Minibinder variants against holo-[acyl-carrier-protein] synthase

The target was holo-[acyl-carrier-protein] synthase from Eubacteriales.

Target sequence: MIYGIGVDMVDISEFENLVKKLGKCFIEATFTKKEVELSVQHPEPIRFLAERFAVKEAVFKAIAHHTKAKTFDFRIVETLDDEARKPYVSINDSFKLIVEEAGICSIMVSLAKEKDYTIAFVIAQGA

Starting binder: GDEDEEEEEEAIEFLKELFQILREIENAEEIIEALEENAPEIARALRVYSSREFTYLLNKFLEEQ

Backbone model:
């Protein structure tokens, strides 16, 4: 059963300007170490991070009405790559508690990639 | 102005068409595929509506099923 859909669009140039302005503090506050490590392996590290930022926003929107949490640490939502280089939302210990309390059994993610922007689509499903 | 109103009308018409497509889909994988196929049009709608407003409308569609 679909519990929610989240959508978020990030302009790559605007995201790059934000990173330049706020520096490493923004990166460390927003992304997990694994996400940062993956980004430096990517041909376009800034675009990679912008995509994960869009996923974090889309996930929060998809699950907001199924959770008691009023705010989320962006690092709780971690997006990794599988062996086929397909993005997936990691159900780590911090996020697992939230998804279990909401009755969510899966989170699907997809990225639409364009020259100037990226869009994250997220579907949260329950039983 | 008048150009903003025309863009809003185009975005509303697109959303109605998208919801008609999604109404016939019960599978999450197929919904994701439909969203991906319409990504350029969704991007244009998101310049008119915030992504929060867009997400609200999509989820309201789910509640009406």
């Amino acid at each position: 059963m679909i519990y929610g859909i989240g959508v978020d669009m990030v302009d790559i140039s605007e995201f790059e300007n934000l990173v330049k302005k706020l520096g490493k503090c923004f990166i460390e506050a927003t992304f997990t170490k694994k996400e940062v490590e993956l980004s430096v392996q990517h041909p376009e590290p800034i675009r990679f991070l912008a995509e994960r930022f869009a996923v974090k926003e889309a996930v929060f929107k998809a699950i907001a009405h199924h959770t008691k949490a009023k705010t989320f640490d962006f690092r709780i939502v971690e997006t990794l790559d599988d062996e086929a280089r397909k993005p997936y939302v990691s159900i780590n210990d911090s996020f697992k508690l939230i998804v279990e309390e909401a009755g969510i059994c899966s989170i699907m993610v997809s990225l639409a990639k364009e020259k100037d922007y990226t869009i994250a689509f997220v579907i949260a499903q329950g039983a | 102005g008048d150009e903003d109103e025309e863009e809003e009308e185009e975005a509303i018409e697109f959303l109605k068409e998208l919801f008609q497509i999604l109404r016939e889909i019960e599978n999450a994988e197929e919904i994701i595929e439909a969203l991906e196929e319409n990504a350029p049009e969704i991007a244009r709608a998101l310049r008119v509506y915030s992504s929060r407003e867009f997400t609200y409308l999509l989820n309201k569609f789910l509640e009406e099923q």

All structures and binding changes described here were computed, and none was observed experimentally.

The first candidate combined Ile31 to Val, Ile32 to Leu, Glu36 to His and Ser51 to Val, and my guess from the model is that it weakened binding. In binder helix 2, Val31 stayed against target Ile123, Leu32 extended its reach to Met108 and Val109, and His36 kept the hydrogen bond to Ser110. In helix 3, Val51 gave up serine's hydrogen bonds to target Asp8 and Lys61, and Thr55 lost its bond to the target's Val7 backbone. Those polar losses may have outweighed the extra packing. The starting design remained the current lead.

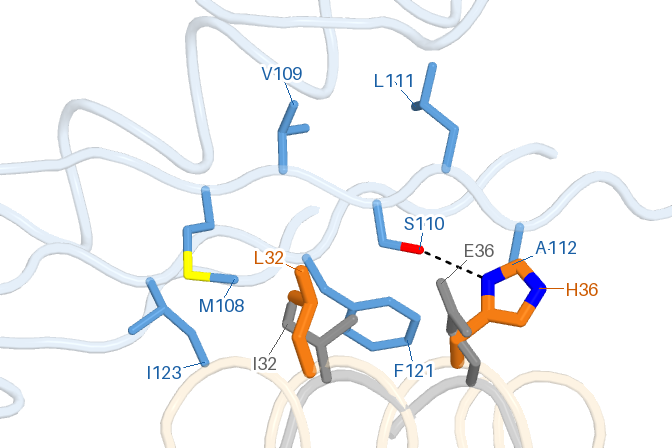
Ile32 to Leu and Glu36 to His near target Met108, Ser110 and Phe121, with old side chains gray, new ones orange and target residues blue. Throughout, dashed lines are the polar contacts of just the one model drawn; the description keeps to bonds found in a majority of the models.

Our model suggested that Glu17 to Ala, Ser50 to Gly and Thr55 to Asn together enhanced recognition of the target. Positions 17 and 50 had no persistent target contact before or after. Asn55 preserved the hydrogen bond to the target's Val7 backbone and added packing against Val7 and Lys61. An amide suits the exposed backbone of a strand, so this is a plausible source of the gain, though it was not isolated. All three replacements entered the current lead.

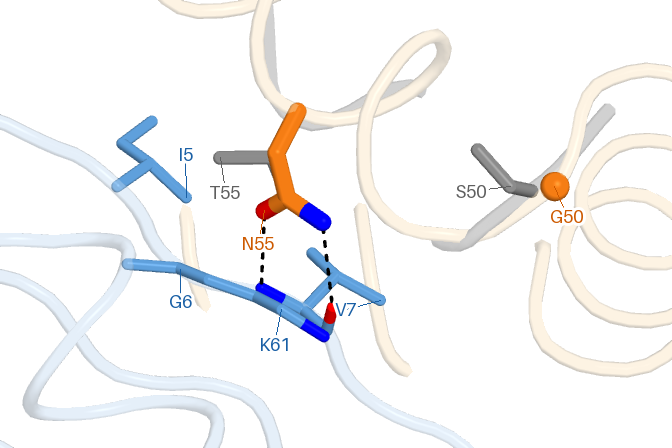
Thr55 to Asn and Ser50 to Gly, with target Val7 and Lys61.

For Ala28 to Ile, Ile31 to Arg and Ala39 to Lys, the predicted verdict was strongly destabilizing for binding. Yet Ile28 newly reached target Ser106, Arg31 hydrogen-bonded to Gln125, and Lys39 formed a salt bridge with Glu114. These contacts do not explain the loss. Possibly the added bulk and charge sat poorly against the greasy surface around target Phe121 and Ile123. The candidate was dropped.

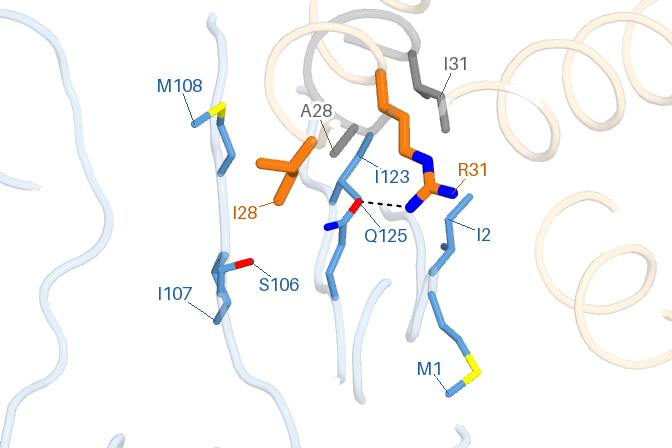
Ala28 to Ile and Ile31 to Arg, with target Ile2, Met108, Ile123 and Gln125.

Looking at Ile32 to Met, Ala39 to Pro, Leu46 to Ile and Glu63 to Val, the computed binding verdict was about neutral. Met32 spread onto target Met108 and Val109, Pro39 rested on Ala112, Ile46 retained Met9, and Val63 found Tyr3. Meanwhile, binder Glu36 lost its contact with Phe121. The surface seemed to tolerate these nonpolar side chains, and the current lead stood.

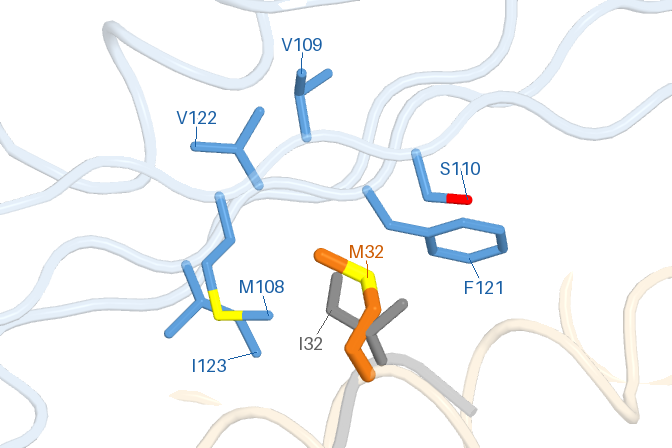
Ile32 to Met, with target Met108, Val109, Phe121 and Ile123.

Per the model, Ala43 to Gly, Arg52 to Asp and Leu62 to Phe probably left affinity much as it was. Removing the methyl at 43 cost the contact with target Tyr117, while Asp52 gained a salt bridge with Lys61 and Phe62 sat on Ile5 as leucine had. Small gains and losses may have cancelled, and none of these replacements was kept here.

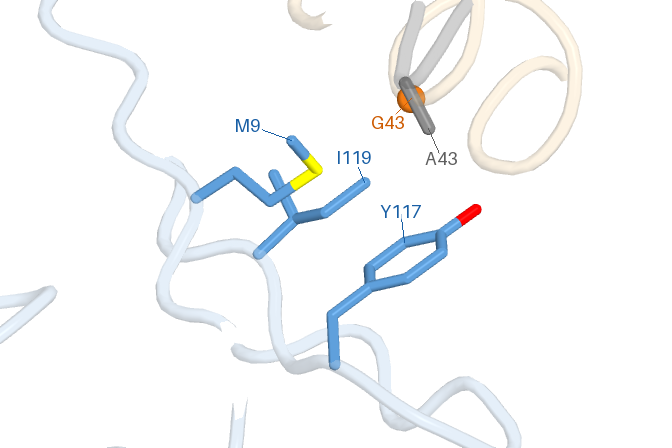
Ala43 to Gly, with target Met9, Tyr117 and Ile119.

My reading of the prediction is that Arg47 to Lys with Ser51 to Val weakened binding. Lys47 settled against target Met9 and Tyr117, which arginine had only grazed. Val51 still touched target Asp8 and Lys61 but could not hydrogen-bond to either. Leaving those charges without their hydroxyl partner was a likely cost in this setting, and the pair was discarded.

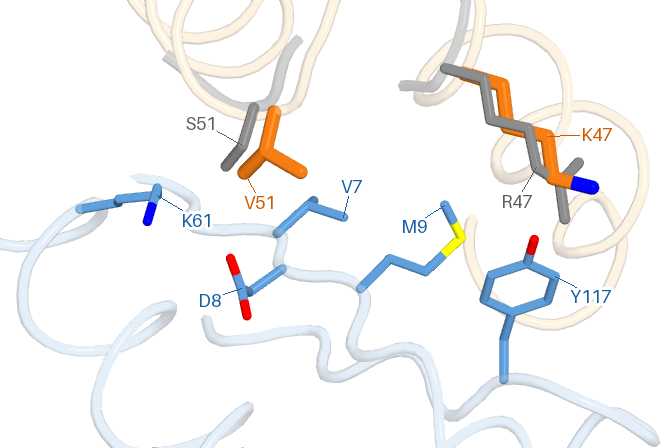
Ser51 to Val and Arg47 to Lys, with target Asp8, Met9, Lys61 and Tyr117.

The model suggested that Ile31 to Val, Ile32 to Leu and Ala43 to Gly hindered recognition. Val31 kept target Ile2 and Ile123, Leu32 added Met108, and Gly43 lost Tyr117. The contacts give no clear cause, although trimming both 31 and 43 may have loosened the fit of helix 2. The current lead was unchanged.

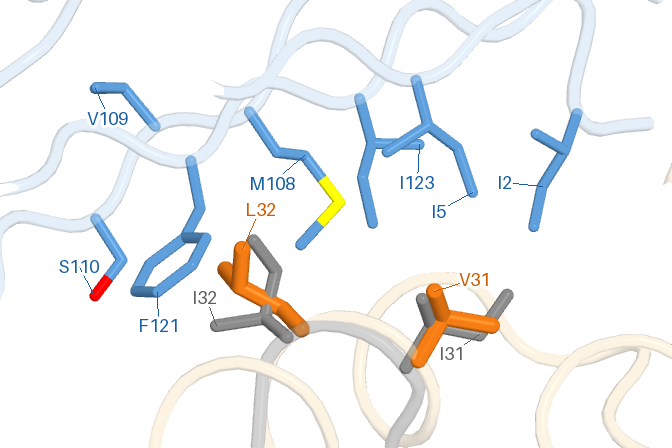
Ile32 to Leu and Ile31 to Val, with target Ile2, Met108, Phe121 and Ile123.

The candidate pairing Glu36 to Phe with Ala43 to Gly was computed to be severely destabilizing for binding. The model could not place it reliably on the target. Binder Glu36 had hydrogen-bonded to target Ser110 and leaned on Phe121, and a phenyl ring would forfeit that bond while demanding more room. Since Gly43 had appeared in a neutral candidate, I suspect Phe36. Neither was taken forward.

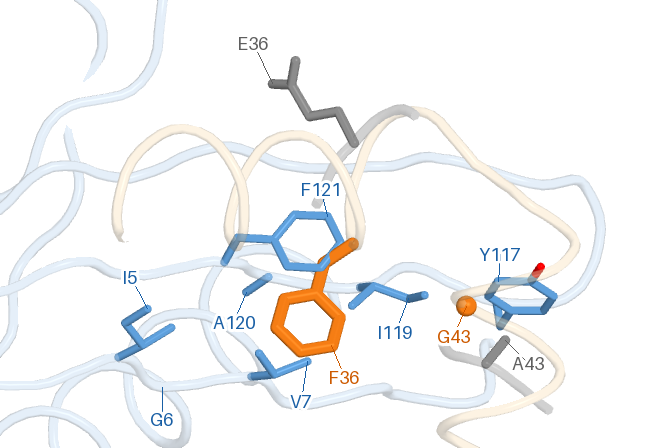
Glu36 to Phe and Ala43 to Gly, laid onto the earlier design's pose, with target Val7, Tyr117 and Phe121.

With Ala28 to Val, Leu35 to Ile and Phe54 to Tyr, the predicted binding verdict was very unfavorable, and no dependable binding mode emerged. In the current lead, Ala28 nestled against target Met108, Ile123 and Gln125, Leu35 against Phe121, and Phe54 against Val7. Branching close to the helix backbone, or a hydroxyl in a nonpolar spot, could have disturbed that fit. All three were rejected.

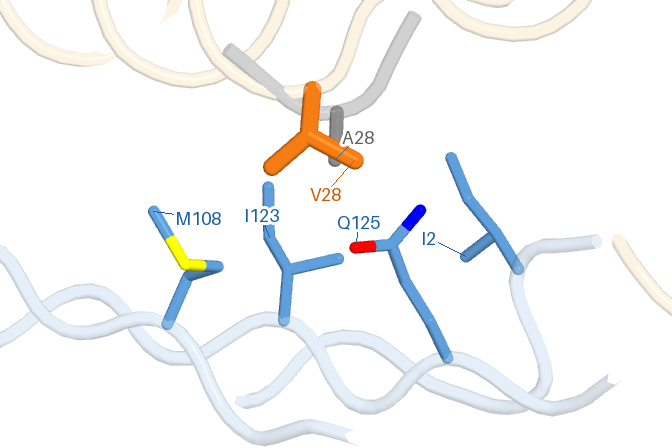
Ala28 to Val, with target Ile2, Met108, Ile123 and Gln125.

According to the model, Ile25 to Lys, Ile32 to Leu, Pro40 to Lys and Ala43 to Gly probably boosted affinity. Position 25, in a loop, remained clear of the target. Leu32 again added target Met108, and Lys40 lay against Glu114, a complementary charge, though without a salt bridge. Gly43 only brushed the surface, while nearby binder Leu46 gained Ile119. Because Leu32 and Gly43 had appeared together in a losing candidate, the difference may lie in the new lysines or in retaining Ile31. This became the current lead.

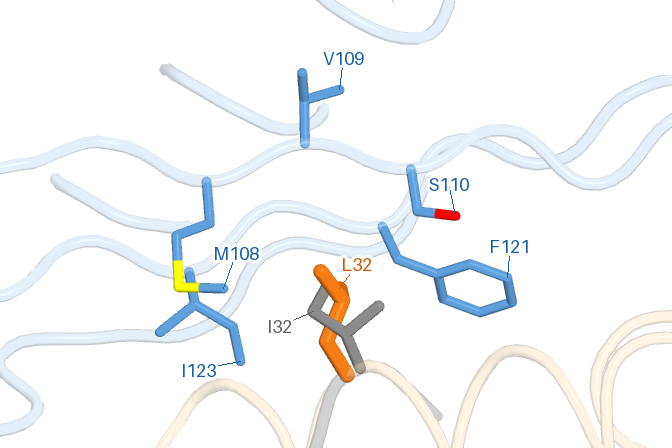
Ile32 to Leu, with target Met108, Ser110, Phe121 and Ile123.

My expectation from the calculation is that Ala28 to Gln, Glu29 to Tyr, Ile42 to Tyr and Asn55 to Val greatly weakened binding. The complex could not be modelled with confidence. Larger side chains replaced Ala28 beside target Ile123, Glu29 near Met108 and Ile42 on Phe121, and valine removed the group that bonded to the Val7 backbone. Crowding or the missing bond could have been responsible, and the current lead stayed.

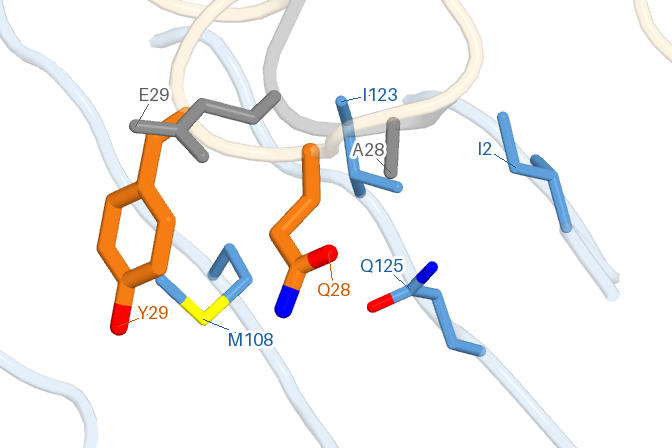
Ala28 to Gln and Glu29 to Tyr, with target Ile2, Met108, Ile123 and Gln125.

Our model suggested that Leu32 to Tyr, Leu35 to Glu and Asn55 to Phe sharply hindered recognition. Again it found no convincing placement. Both leucines had covered target Phe121, where a bulky phenol and a carboxylate would probably fit poorly, and Phe55 could not supply asparagine's hydrogen bond to Val7. This candidate was also set aside.

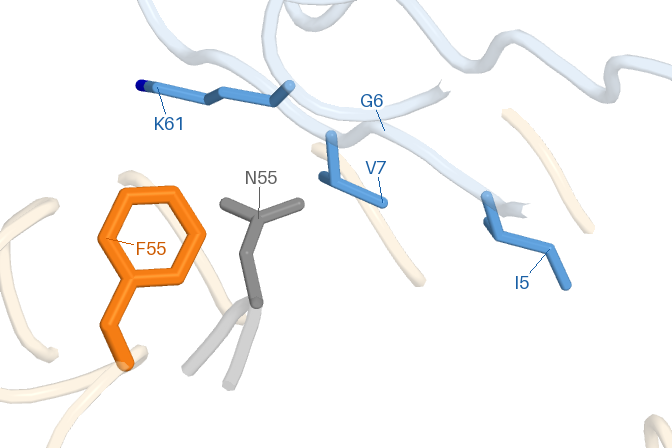
Asn55 to Phe, laid onto the earlier design's pose, with target Ile5, Gly6, Val7 and Lys61.

For Phe54 to Met with Leu62 to Phe, the modelled verdict was stabilizing for binding. Met54 no longer held target Val7, but binder Leu58 shifted from Ile5 onto it, and the ring of Phe62 spanned target Ile2 and Ile5. Phe62 had reached only Ile5 in an earlier, neutral candidate, so the benefit may have depended on this repacking of helix 3. Both replacements joined the current lead.

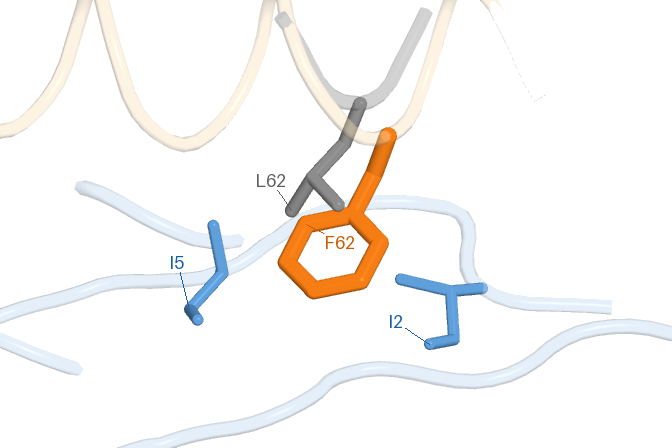
Leu62 to Phe, with target Ile2 and Ile5.

Turning to Ala11 to Ser, Arg47 to Lys and Arg52 to Asp, the predicted binding verdict was essentially neutral. Lys47 kept arginine's charge and its contact with target Met9. Positions 11 and 52 made no lasting target contact, so the earlier Asp52 salt bridge did not recur. Nothing was carried forward.

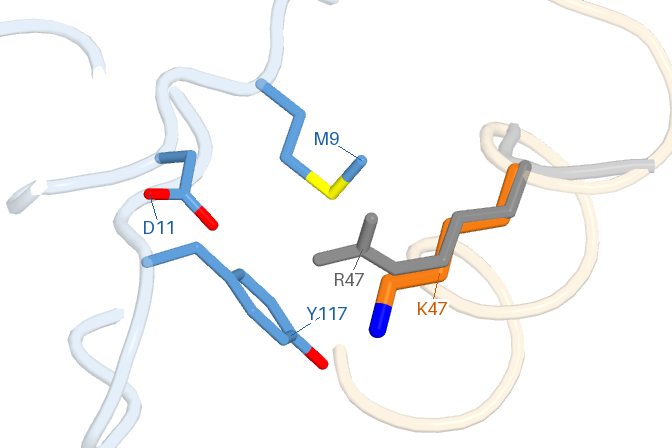
Arg47 to Lys, with target Met9, Asp11 and Tyr117.

Per the model, Glu9 to Lys, Ile12 to Glu and Ser51 to Val probably raised affinity. The first two lay in helix 1, out of contact with the target. Val51 traded a hydrogen bond to target Lys61 for packing against it. Unlike in the earlier Val51 candidates, serine here had already lost its bond to Asp8, so removing it may have cost less. The helix 1 replacements could also have helped indirectly, and all three entered the current lead.

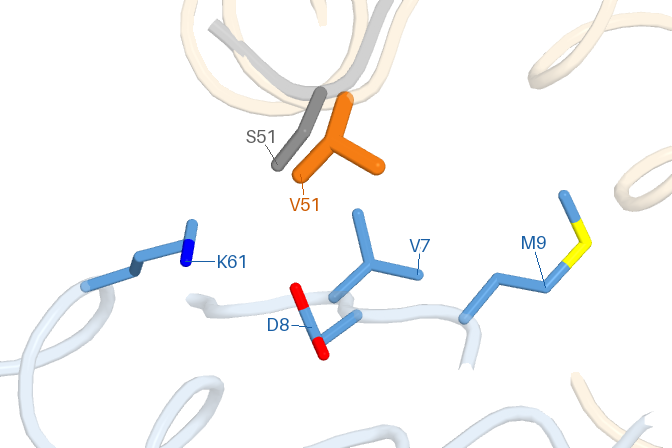
Ser51 to Val, with target Asp8 and Lys61.

My guess from the model is that Glu8 to Ile with Arg44 to Lys left binding about unchanged. Neither binder position engaged the target consistently before or after, which fits that result, and the current lead was retained.

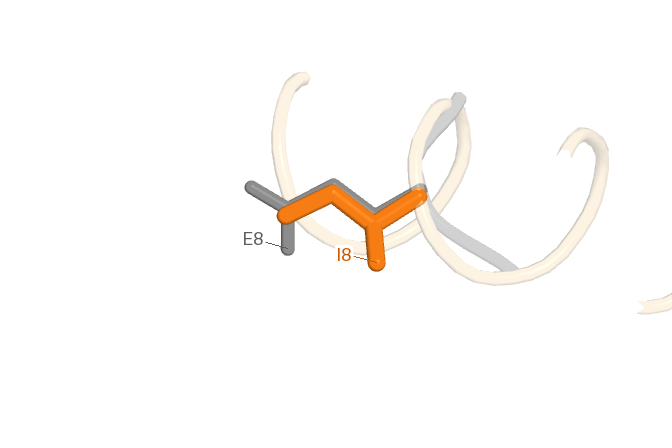
Glu8 to Ile, with no target residue close enough to be drawn.

The best design overall was the candidate that introduced Lys9, Glu12 and Val51. It also inherited Ala17, Lys25, Leu32, Lys40, Gly43, Gly50, Met54, Asn55 and Phe62. It was predicted to bind far better than the starting design, with a confidently modelled interface.

Final binder: GDEDEEEEKEAEEFLKALFQILREKENAEEILEALEENAKEIGRALRVYGVREMNYLLNKFFEEQ

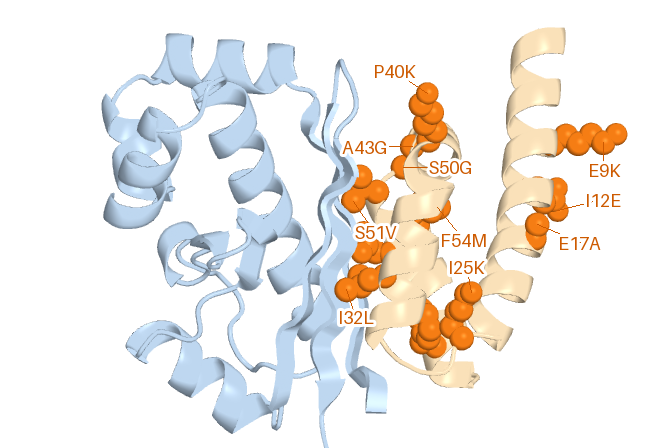
The whole final complex, with the target pale blue, the binder pale orange and side chains that differ from the start as orange spheres.

The predictions favored two helices laid across the target's largely hydrophobic strands. On binder helix 2, that meant a small Ala28 and aliphatic side chains at 31, 32, 35, 39, 42 and 46, covering target Met9, Met108, Ile119, Phe121 and Ile123. A hydrogen-bonding residue at 36 suited target Ser110, and lysine at 40 was accommodated beside Glu114. On helix 3, they favored Asn55 and Asn59 bonded to the target's Val7 and Ile5 backbone, Leu58 on Val7, and Phe62 across Ile2 and Ile5. Valine at 51 was accepted only in a design whose serine no longer bonded to target Asp8.

Although replacements were always tested in groups, the predictions argued against enlarging Ala28, placing charges at 31, 35 or 39, introducing tyrosine at 32 or 42, and putting nonpolar side chains at 36 or 55. Extra contacts, even a salt bridge, did not guarantee better predicted binding.